# Stepwise replacements in a nanobody against a heavy-metal-associated domain

A loop cysteine, followed three residues later by a second in the adjoining helix, marked one end of the site. The target was a heavy-metal-associated domain-containing protein from a Spirochaetaceae bacterium, possibly a single domain of it, and the binder was a nanobody. Every structure and outcome here was predicted by a model, and none was checked at the bench.

Target sequence: MEKTLLDMQGGTCTSCSIAIEHFAKRLKGISFVEVDRGKSRIYLEHDGDQANVDKVIEMVQRIGYDAWPAKQAEADQAAPASD

Starting nanobody: QVQLQESGGGLVQAGGSLRLSCAASGSILSDAATGWYRQAPGKQREFVAISLEEETDYAGSVKGRFTISRDNAKNTVYLQMNSLEPEDTAVYYCNVPRRGKEYWGQGTQVTVSA

Folding the sequences together gives this model.
């Protein structure tokens, strides 16, 4: 199981975050999704297949946000609590 | 500007069924996420169901009882609610999260009597 952190553009949108969580976790290889609205980040646990992470990014864009991989050094220090 | 109008709420006995409709202005529903949320008195608004293209998902408490569907030709999304329970009593809201913004209807009251 791998963890990936995405940054996303914009402020919080409660229904947008809920849509992201519900549809991203249905994608192949995605086992956990959590949108951190306070930090504008998406936390993913997945099978390590980058194509599935890319599909999450594409789905976020369809909802109207942009998303991209967080910078690795900053993401490591700001990683969410595992739960 | 997106406008959403819910309808179909009302009073129903436990075990009964009700169908909510949400009509949207323009062709927004064909390529947008659309969803239903509800808020019971004294509680936070909670997720009920969502649809994006051909994908749907539901809150665990309504799975198997509620069905979201949509008619893109009529620019309308529906929530079919079966096997209603008093705990389903709430104001139900239609929602479209689009382009970093979210649009809500005014809500429709659903009351389920024991």

Residues were numbered sequentially along each chain, without an antibody numbering scheme. At the start, the nanobody's CDR3 loop lay against target Cys13, Ser15 and Cys16. Its CDR2 covered Ala19 and Phe23 on the same target helix and reached His22, Arg26 and Arg62, while framework residues Tyr37 and Phe47 met target Ile18. Each step altered the nanobody and was compared with the parent sequence, the best design up to that point.

## Step 1: p.Pro97Thr and p.Gly100Arg

In CDR3, Pro97 rested against target Ser15 and Cys16, and Gly100 grazed Cys13 and Tyr65. Predicted binding was improved, and the variant became the parent sequence.

Thr97 sat against both target cysteines. Arg100 lay along target Tyr65 and hydrogen-bonded to Gln9, while framework Tyr37 gained a hydrogen bond to target Ser15 and Glu102 lost one. The long arginine plausibly added contact surface, but neither replacement was tested alone.

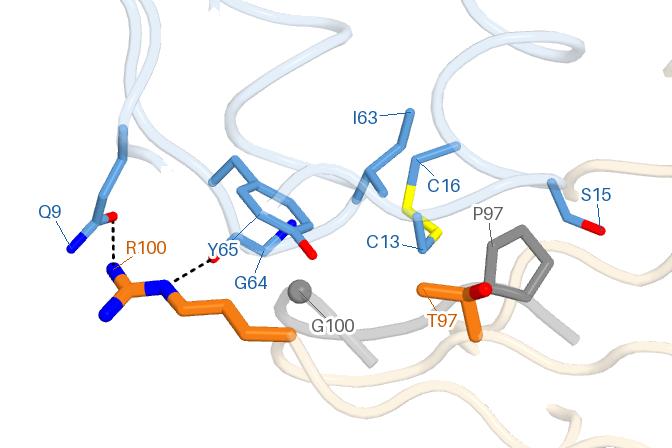
Replacements p.Pro97Thr and p.Gly100Arg near target Gln9, Cys13, Cys16 and Tyr65, with old side chains gray, new ones orange and target residues blue. Throughout, dashed lines are the polar contacts of just the one model drawn; only those that persist from model to model count as bonds in the text.

## Step 2: p.Glu102Tyr

Glu102 of CDR3 hydrogen-bonded to the backbone and side chain of target Thr14. The variant was far less likely to bind, by the model, and was dropped.

It could not be placed reliably on the target. A carboxylate suits the exposed backbone NH groups at the start of a helix, and a bulky, neutral ring probably could not fill that role.

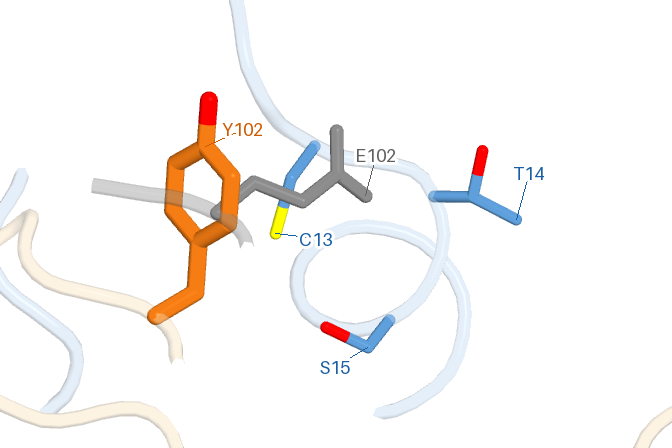
p.Glu102Tyr beside target Cys13, Thr14 and Ser15.

## Step 3: p.Ser51Thr

Ser51 in CDR2 made only glancing contact with target Phe23. Predicted affinity was lower, so serine stayed.

The modelled complex became uncertain. So faint a contact did not explain this, although the added branch may have disturbed the shape of CDR2.

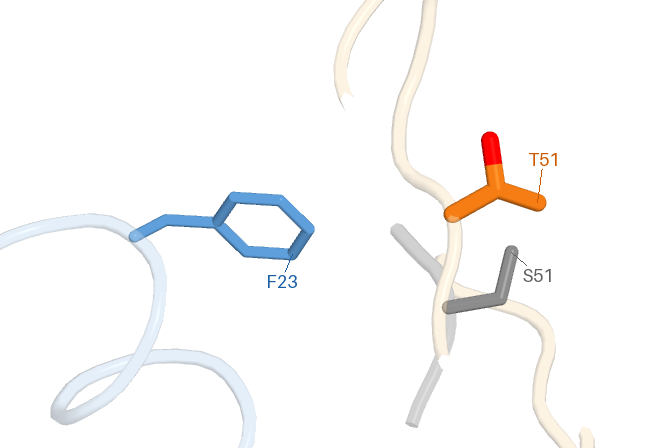
p.Ser51Thr near target Phe23.

## Step 4: p.Ile50Arg and p.Arg100Glu

Ile50 in CDR2 covered target Ser15, Ile18, Ala19 and Phe23, while Arg100 in CDR3 engaged Gln9 and Tyr65. Together the replacements were expected to reduce affinity sharply, and both were discarded.

No dependable binding arrangement emerged. Burying a charge against the mostly nonpolar helix face was a likely cost, though the charge reversal at position 100 may have contributed.

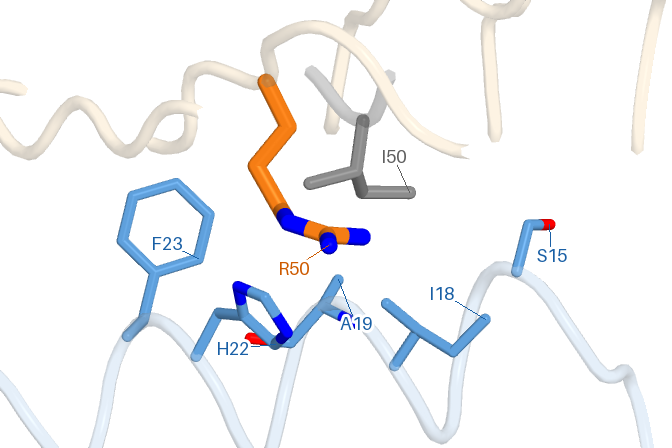
p.Ile50Arg facing target Ile18, Ala19 and Phe23.

## Step 5: p.Arg100Gly and p.Glu102Asp

Within CDR3, Arg100 contacted target Gln9 and Tyr65, and Glu102 hydrogen-bonded to Thr14. Predicted binding was essentially unchanged, and the parent sequence was kept.

Gly100 only brushed target Ile63, Gly64 and Tyr65, and Asp102 lay against Cys13. A new backbone hydrogen bond between nanobody Arg99 and target Ile63 may have offset the losses. Arg100 appeared dispensable, at least in this combination.

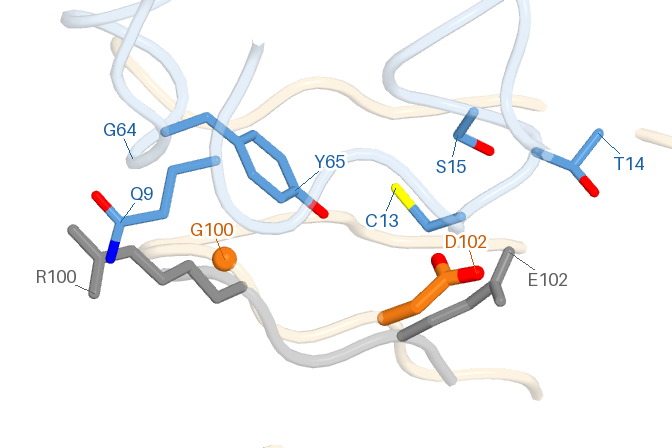
p.Arg100Gly and p.Glu102Asp with target Gln9, Cys13, Thr14 and Tyr65.

## Step 6: p.Thr56Ser

Thr56 in CDR2 used its backbone to hydrogen-bond to target Arg26. Predicted affinity stayed about level, and threonine was retained.

Ser56 made the same bond, as suited a contact that did not involve the side chain. Nanobody Ile50 also reached target His22, without evident benefit.

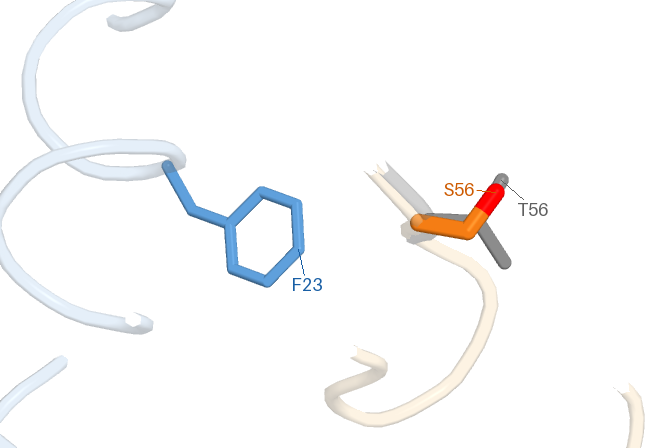
p.Thr56Ser with target Phe23.

## Step 7: p.Ile50Pro and p.Ser51Lys

Of these CDR2 neighbors, Ile50 spanned the target helix from Ser15 to Phe23, and Ser51 skimmed Phe23. By the model, the variant was much less likely to bind, and it went no further.

Its position on the target was unresolved. Proline removes a backbone NH and could have distorted the strand, while lysine added bulk and charge. Their effects could not be separated.

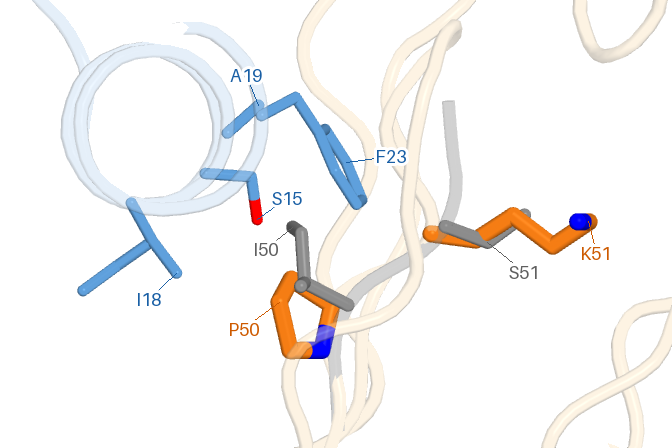
p.Ile50Pro and p.Ser51Lys, overlaid on the parent's pose, with target Ser15, Ile18, Ala19 and Phe23.

## Step 8: p.Asp57Gly and p.Arg99Gly

Asp57 in CDR2 hydrogen-bonded to target His22, formed a salt bridge with Arg26 and touched Phe23. Arg99 in CDR3 grazed Ile63. Predicted binding was greatly reduced, and the parent sequence stood.

The model gave no trustworthy complex. Losing the well-connected aspartate seemed the likelier cause, but the glycines might also have loosened both loops.

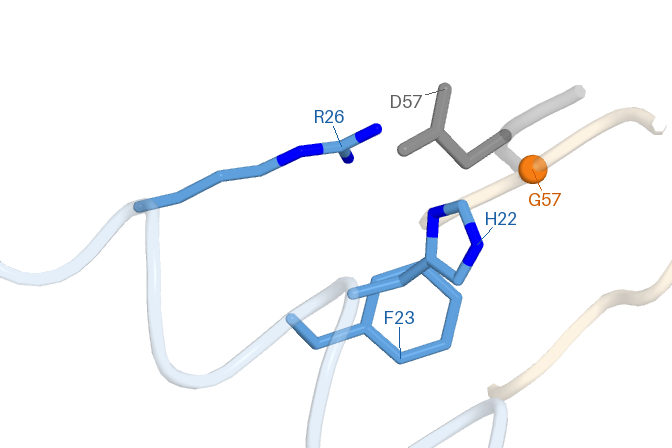
p.Asp57Gly opposite target His22, Phe23 and Arg26.

## Step 9: p.Thr97Tyr

Thr97 in CDR3 sat against target Cys13 and Cys16. Predicted affinity was much lower with tyrosine, which was not kept.

The nanobody no longer docked convincingly. The space beside the cysteines had accepted proline and threonine but was probably too tight for an aromatic ring.

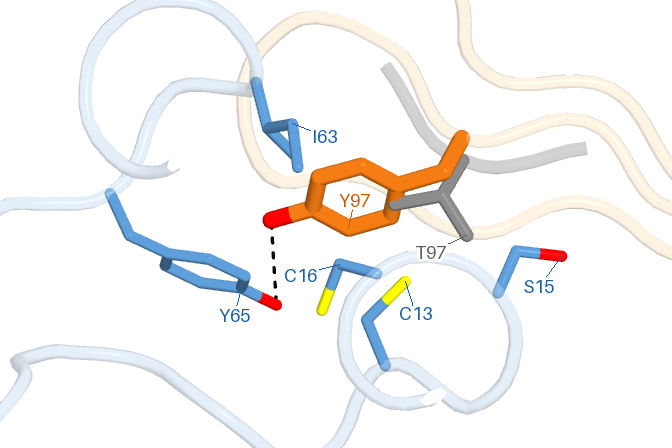
p.Thr97Tyr among target Cys13, Cys16, Ile63 and Tyr65.

## Step 10: p.Ala33Val and p.Thr56Ile

Ala33 in CDR1 touched target Ser15, and Thr56 in CDR2 made its backbone bond to Arg26. The pair was expected to enhance affinity and was carried forward.

Val33 kept the Ser15 contact and extended to target Ala19 and Ile63, while Ile56 preserved the backbone bond. Nanobody Leu52 gained contact with target Arg62, although Asp57 left Phe23, Trp104 left Thr14, and Glu102 lost its bond to the Thr14 side chain. Valine plausibly filled a nonpolar gap between the target helices, but it was not tested alone.

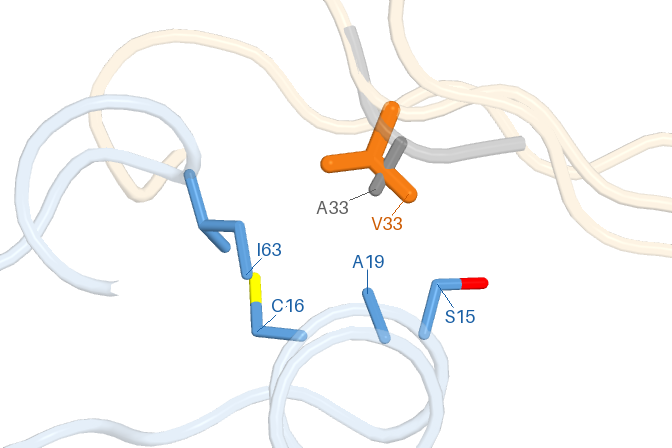
p.Ala33Val with target Ser15, Ala19 and Ile63.

## Step 11: p.Ser51Leu

Ser51 in CDR2 still lay at the edge of target Phe23. With leucine, predicted binding was reduced, and the replacement was set aside.

Leu51 found no lasting partner on the target. Nanobody Leu52 lost contact with target Arg62 and Asp57 regained Phe23, suggesting a small shift of the loop.

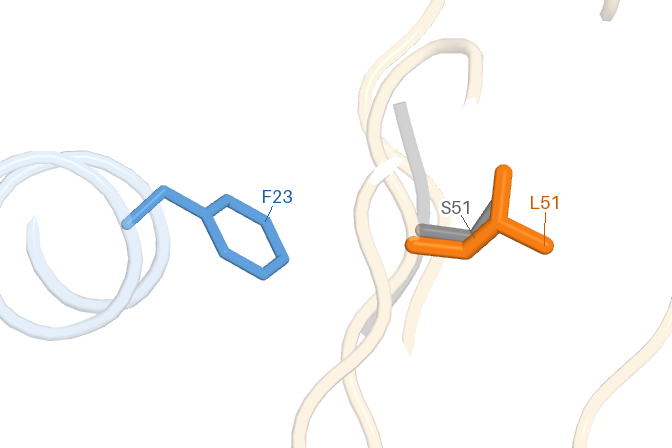
p.Ser51Leu near target Phe23.

## Step 12: p.Thr97Ile

Thr97 in CDR3 remained against target Cys13 and Cys16. The variant was more likely to bind, by the model, and became the parent sequence.

Ile97 contacted target Ser15 and Cys16. Nanobody Glu102 now hydrogen-bonded to the backbone and side chain of target Ser15, and Glu54 formed a salt bridge with Arg62. Val33 and Tyr37 gave up their Ser15 contacts, and Tyr37 also left Thr14. Isoleucine, branched like threonine but nonpolar and slightly larger, probably fitted better here without the crowding of tyrosine.

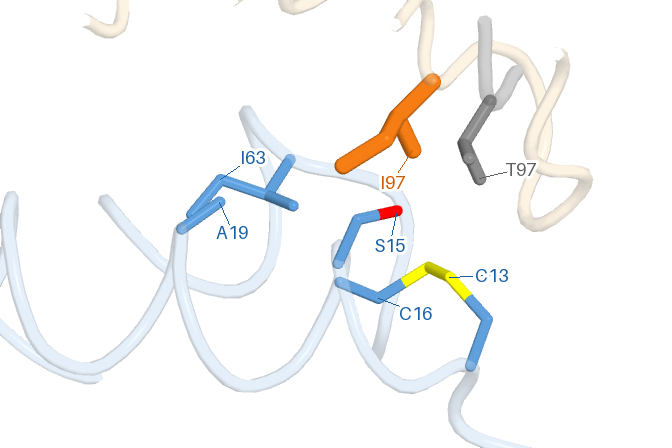
p.Thr97Ile among target Cys13, Ser15, Cys16, Ala19 and Ile63.

## Step 13: p.Glu55Asp and p.Lys101Arg

Glu55 in CDR2 lay across target Phe23 and Met59, whereas Lys101 in CDR3 had no consistent partner. Predicted affinity hardly moved, and neither replacement was adopted.

Asp55 kept Phe23, lost Met59 and formed a salt bridge with target Arg62, while Glu54 lost its own. One acid seemed simply to stand in for another. Arg101 stayed clear of the target.

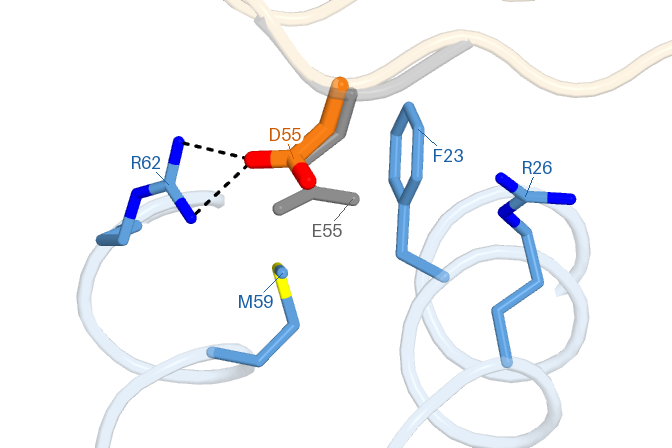
p.Glu55Asp with target Phe23, Arg26, Met59 and Arg62.

## Step 14: p.Glu55Asp and p.Arg98Glu

Glu55 in CDR2 contacted target Phe23 and Met59, and Arg98 in CDR3 made no persistent contact. This combination was expected to reduce affinity, so the parent sequence remained.

Asp55 again took over the salt bridge to target Arg62 from Glu54, and Glu98 did not engage the target. Because Asp55 had been tolerated in step 13, suspicion fell on the charge reversal, though the contacts offered no explanation.

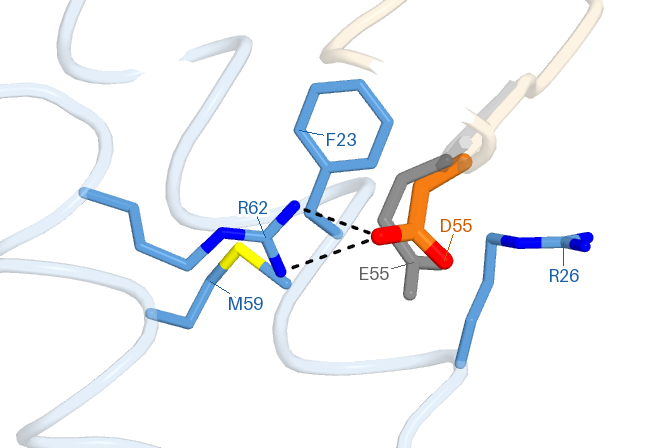
p.Glu55Asp beside target Phe23, Met59 and Arg62.

## Step 15: p.Ser51Gly and p.Glu53Asp

In CDR2, Ser51 brushed target Phe23 and Glu53 formed a salt bridge with Arg62. The model made the variant less likely to bind, and it was dropped.

Both contacts survived and nanobody Val33 reached target Phe23, but Glu54 lost its bridge to Arg62. Either the shorter acid or the more flexible glycine could have unsettled the loop.

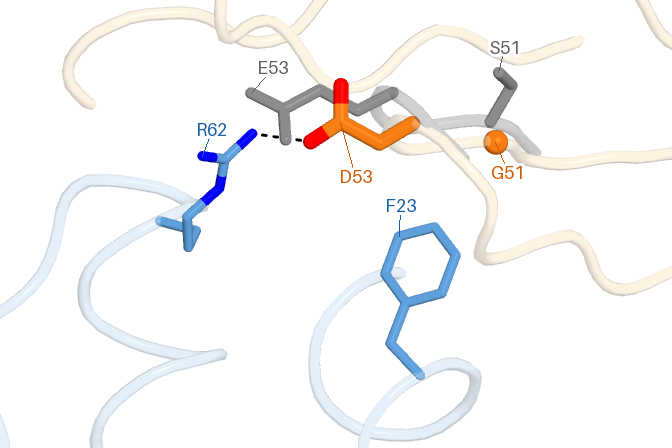
p.Ser51Gly and p.Glu53Asp with target Phe23 and Arg62.

## Step 16: p.Ile50Gln and p.Asp57His

Ile50 covered target Ala19 and Phe23, and Asp57, also in CDR2, held His22 and Arg26. Predicted affinity was far lower, and both original residues stayed.

No credible pose was found. Glutamine brought a polar amide to a nonpolar patch, and histidine removed the negative charge facing target Arg26. Either might have been enough.

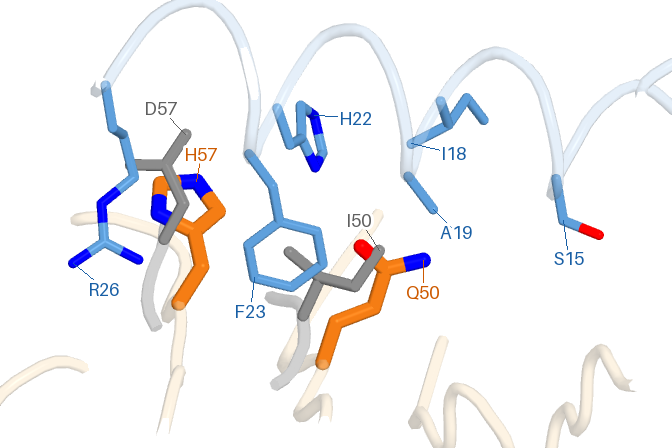
p.Ile50Gln and p.Asp57His facing target Ala19, His22, Phe23 and Arg26.

## Step 17: p.Lys101Arg and p.Glu102Asp

In CDR3, Lys101 had no regular partner, while Glu102 touched target Cys13 and hydrogen-bonded to the backbone and side chain of Ser15. Predicted binding was reduced, leaving the parent sequence in place.

Arg101 remained unengaged, and Asp102 kept all but the backbone bond. Its shorter reach may have mattered here, although aspartate had been tolerated alongside Gly100 in the earlier background of step 5.

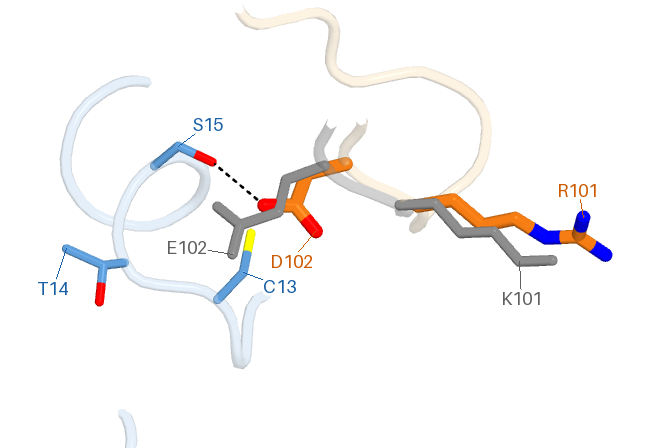
p.Glu102Asp beside target Cys13, Thr14 and Ser15.

## Step 18: p.Ser51Leu

This CDR2 replacement was repeated in the parent sequence carrying Ile97, where Ser51 still grazed target Phe23. Predicted binding was about the same, and serine was kept.

Leu51 made equally faint contact, and framework Phe47 gained contact with target Ile18. The contacts did not explain the difference from step 11, but leucine helped in neither background.

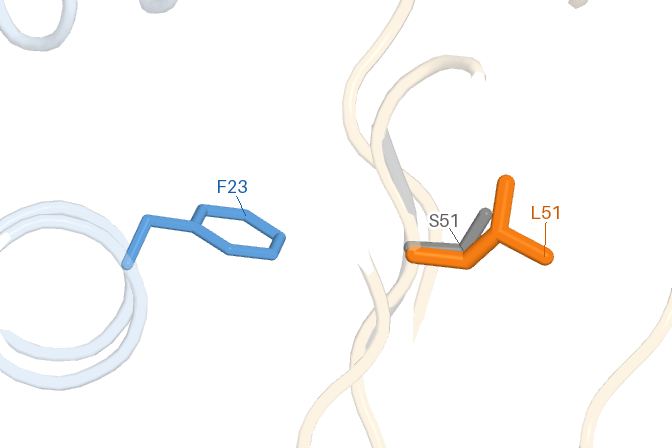
p.Ser51Leu with target Phe23.

## Step 19: p.Ile56Asp and p.Asn95Glu

Ile56 in CDR2 bonded through its backbone to target Arg26, and Asn95 in CDR3 hydrogen-bonded to Ser15. The replacements were expected to reduce affinity greatly and were not kept.

The model could not settle on a complex. Glu95 may have buried a longer, charged side chain near target Ser15. Position 56 had accepted several neutral residues, but a cost from aspartate could not be excluded.

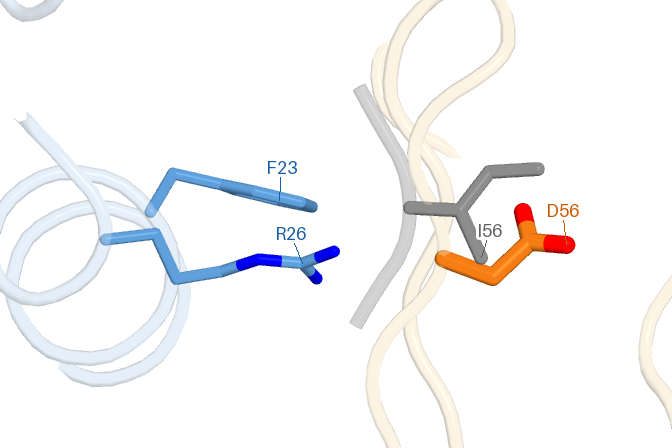
p.Ile56Asp near target Phe23 and Arg26.

## The final design and what the target wanted

The best design came from step 12 and differed from the start by p.Ala33Val, p.Thr56Ile, p.Pro97Ile and p.Gly100Arg. Its predicted affinity was much higher than the starting nanobody's, with moderate confidence in the modelled interface.

Final nanobody: QVQLQESGGGLVQAGGSLRLSCAASGSILSDAVTGWYRQAPGKQREFVAISLEEEIDYAGSVKGRFTISRDNAKNTVYLQMNSLEPEDTAVYYCNVIRRRKEYWGQGTQVTVSA

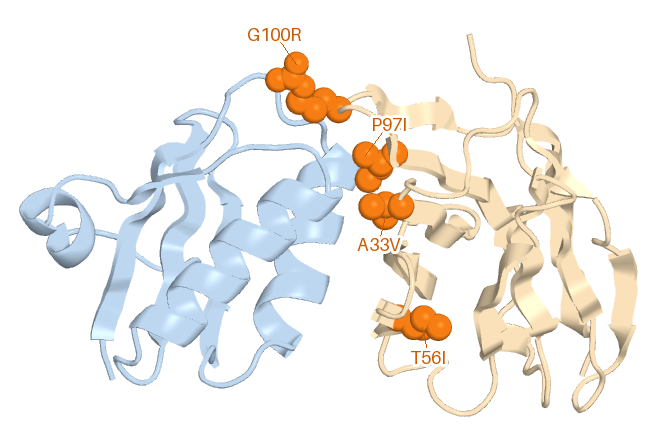
The final complex, with the target pale blue, the nanobody pale orange and side chains that differ from the start as orange spheres.

The predictions favored a nonpolar center, with nanobody Val33, Ile50 and Leu52 covering target Ala19, Phe23 and Ile63, and framework Tyr37 and Phe47 against Ile18 and His22. Beside target Ser15 and Cys16, they favored a medium-sized aliphatic residue at position 97, where isoleucine gave the only gain traced to a single replacement.

Around that center, they favored polar partners: Asp57 for target His22 and Arg26, CDR2 glutamates 53 and 54 for Arg62, and Asn95 and Glu102 for Ser15. Position 56 bound through its backbone and allowed some variety. Arg100 rested on target Gly64 and Tyr65 but was not shown to be essential.

The predictions argued against aromatic rings at nanobody positions 97 and 102, and nothing tried improved on Ser51. Variants that put a polar residue or proline at 50, removed the acid at 57, or added acids at 56 and 95 or at 98 also fared worse, though each carried paired replacements that left individual blame uncertain.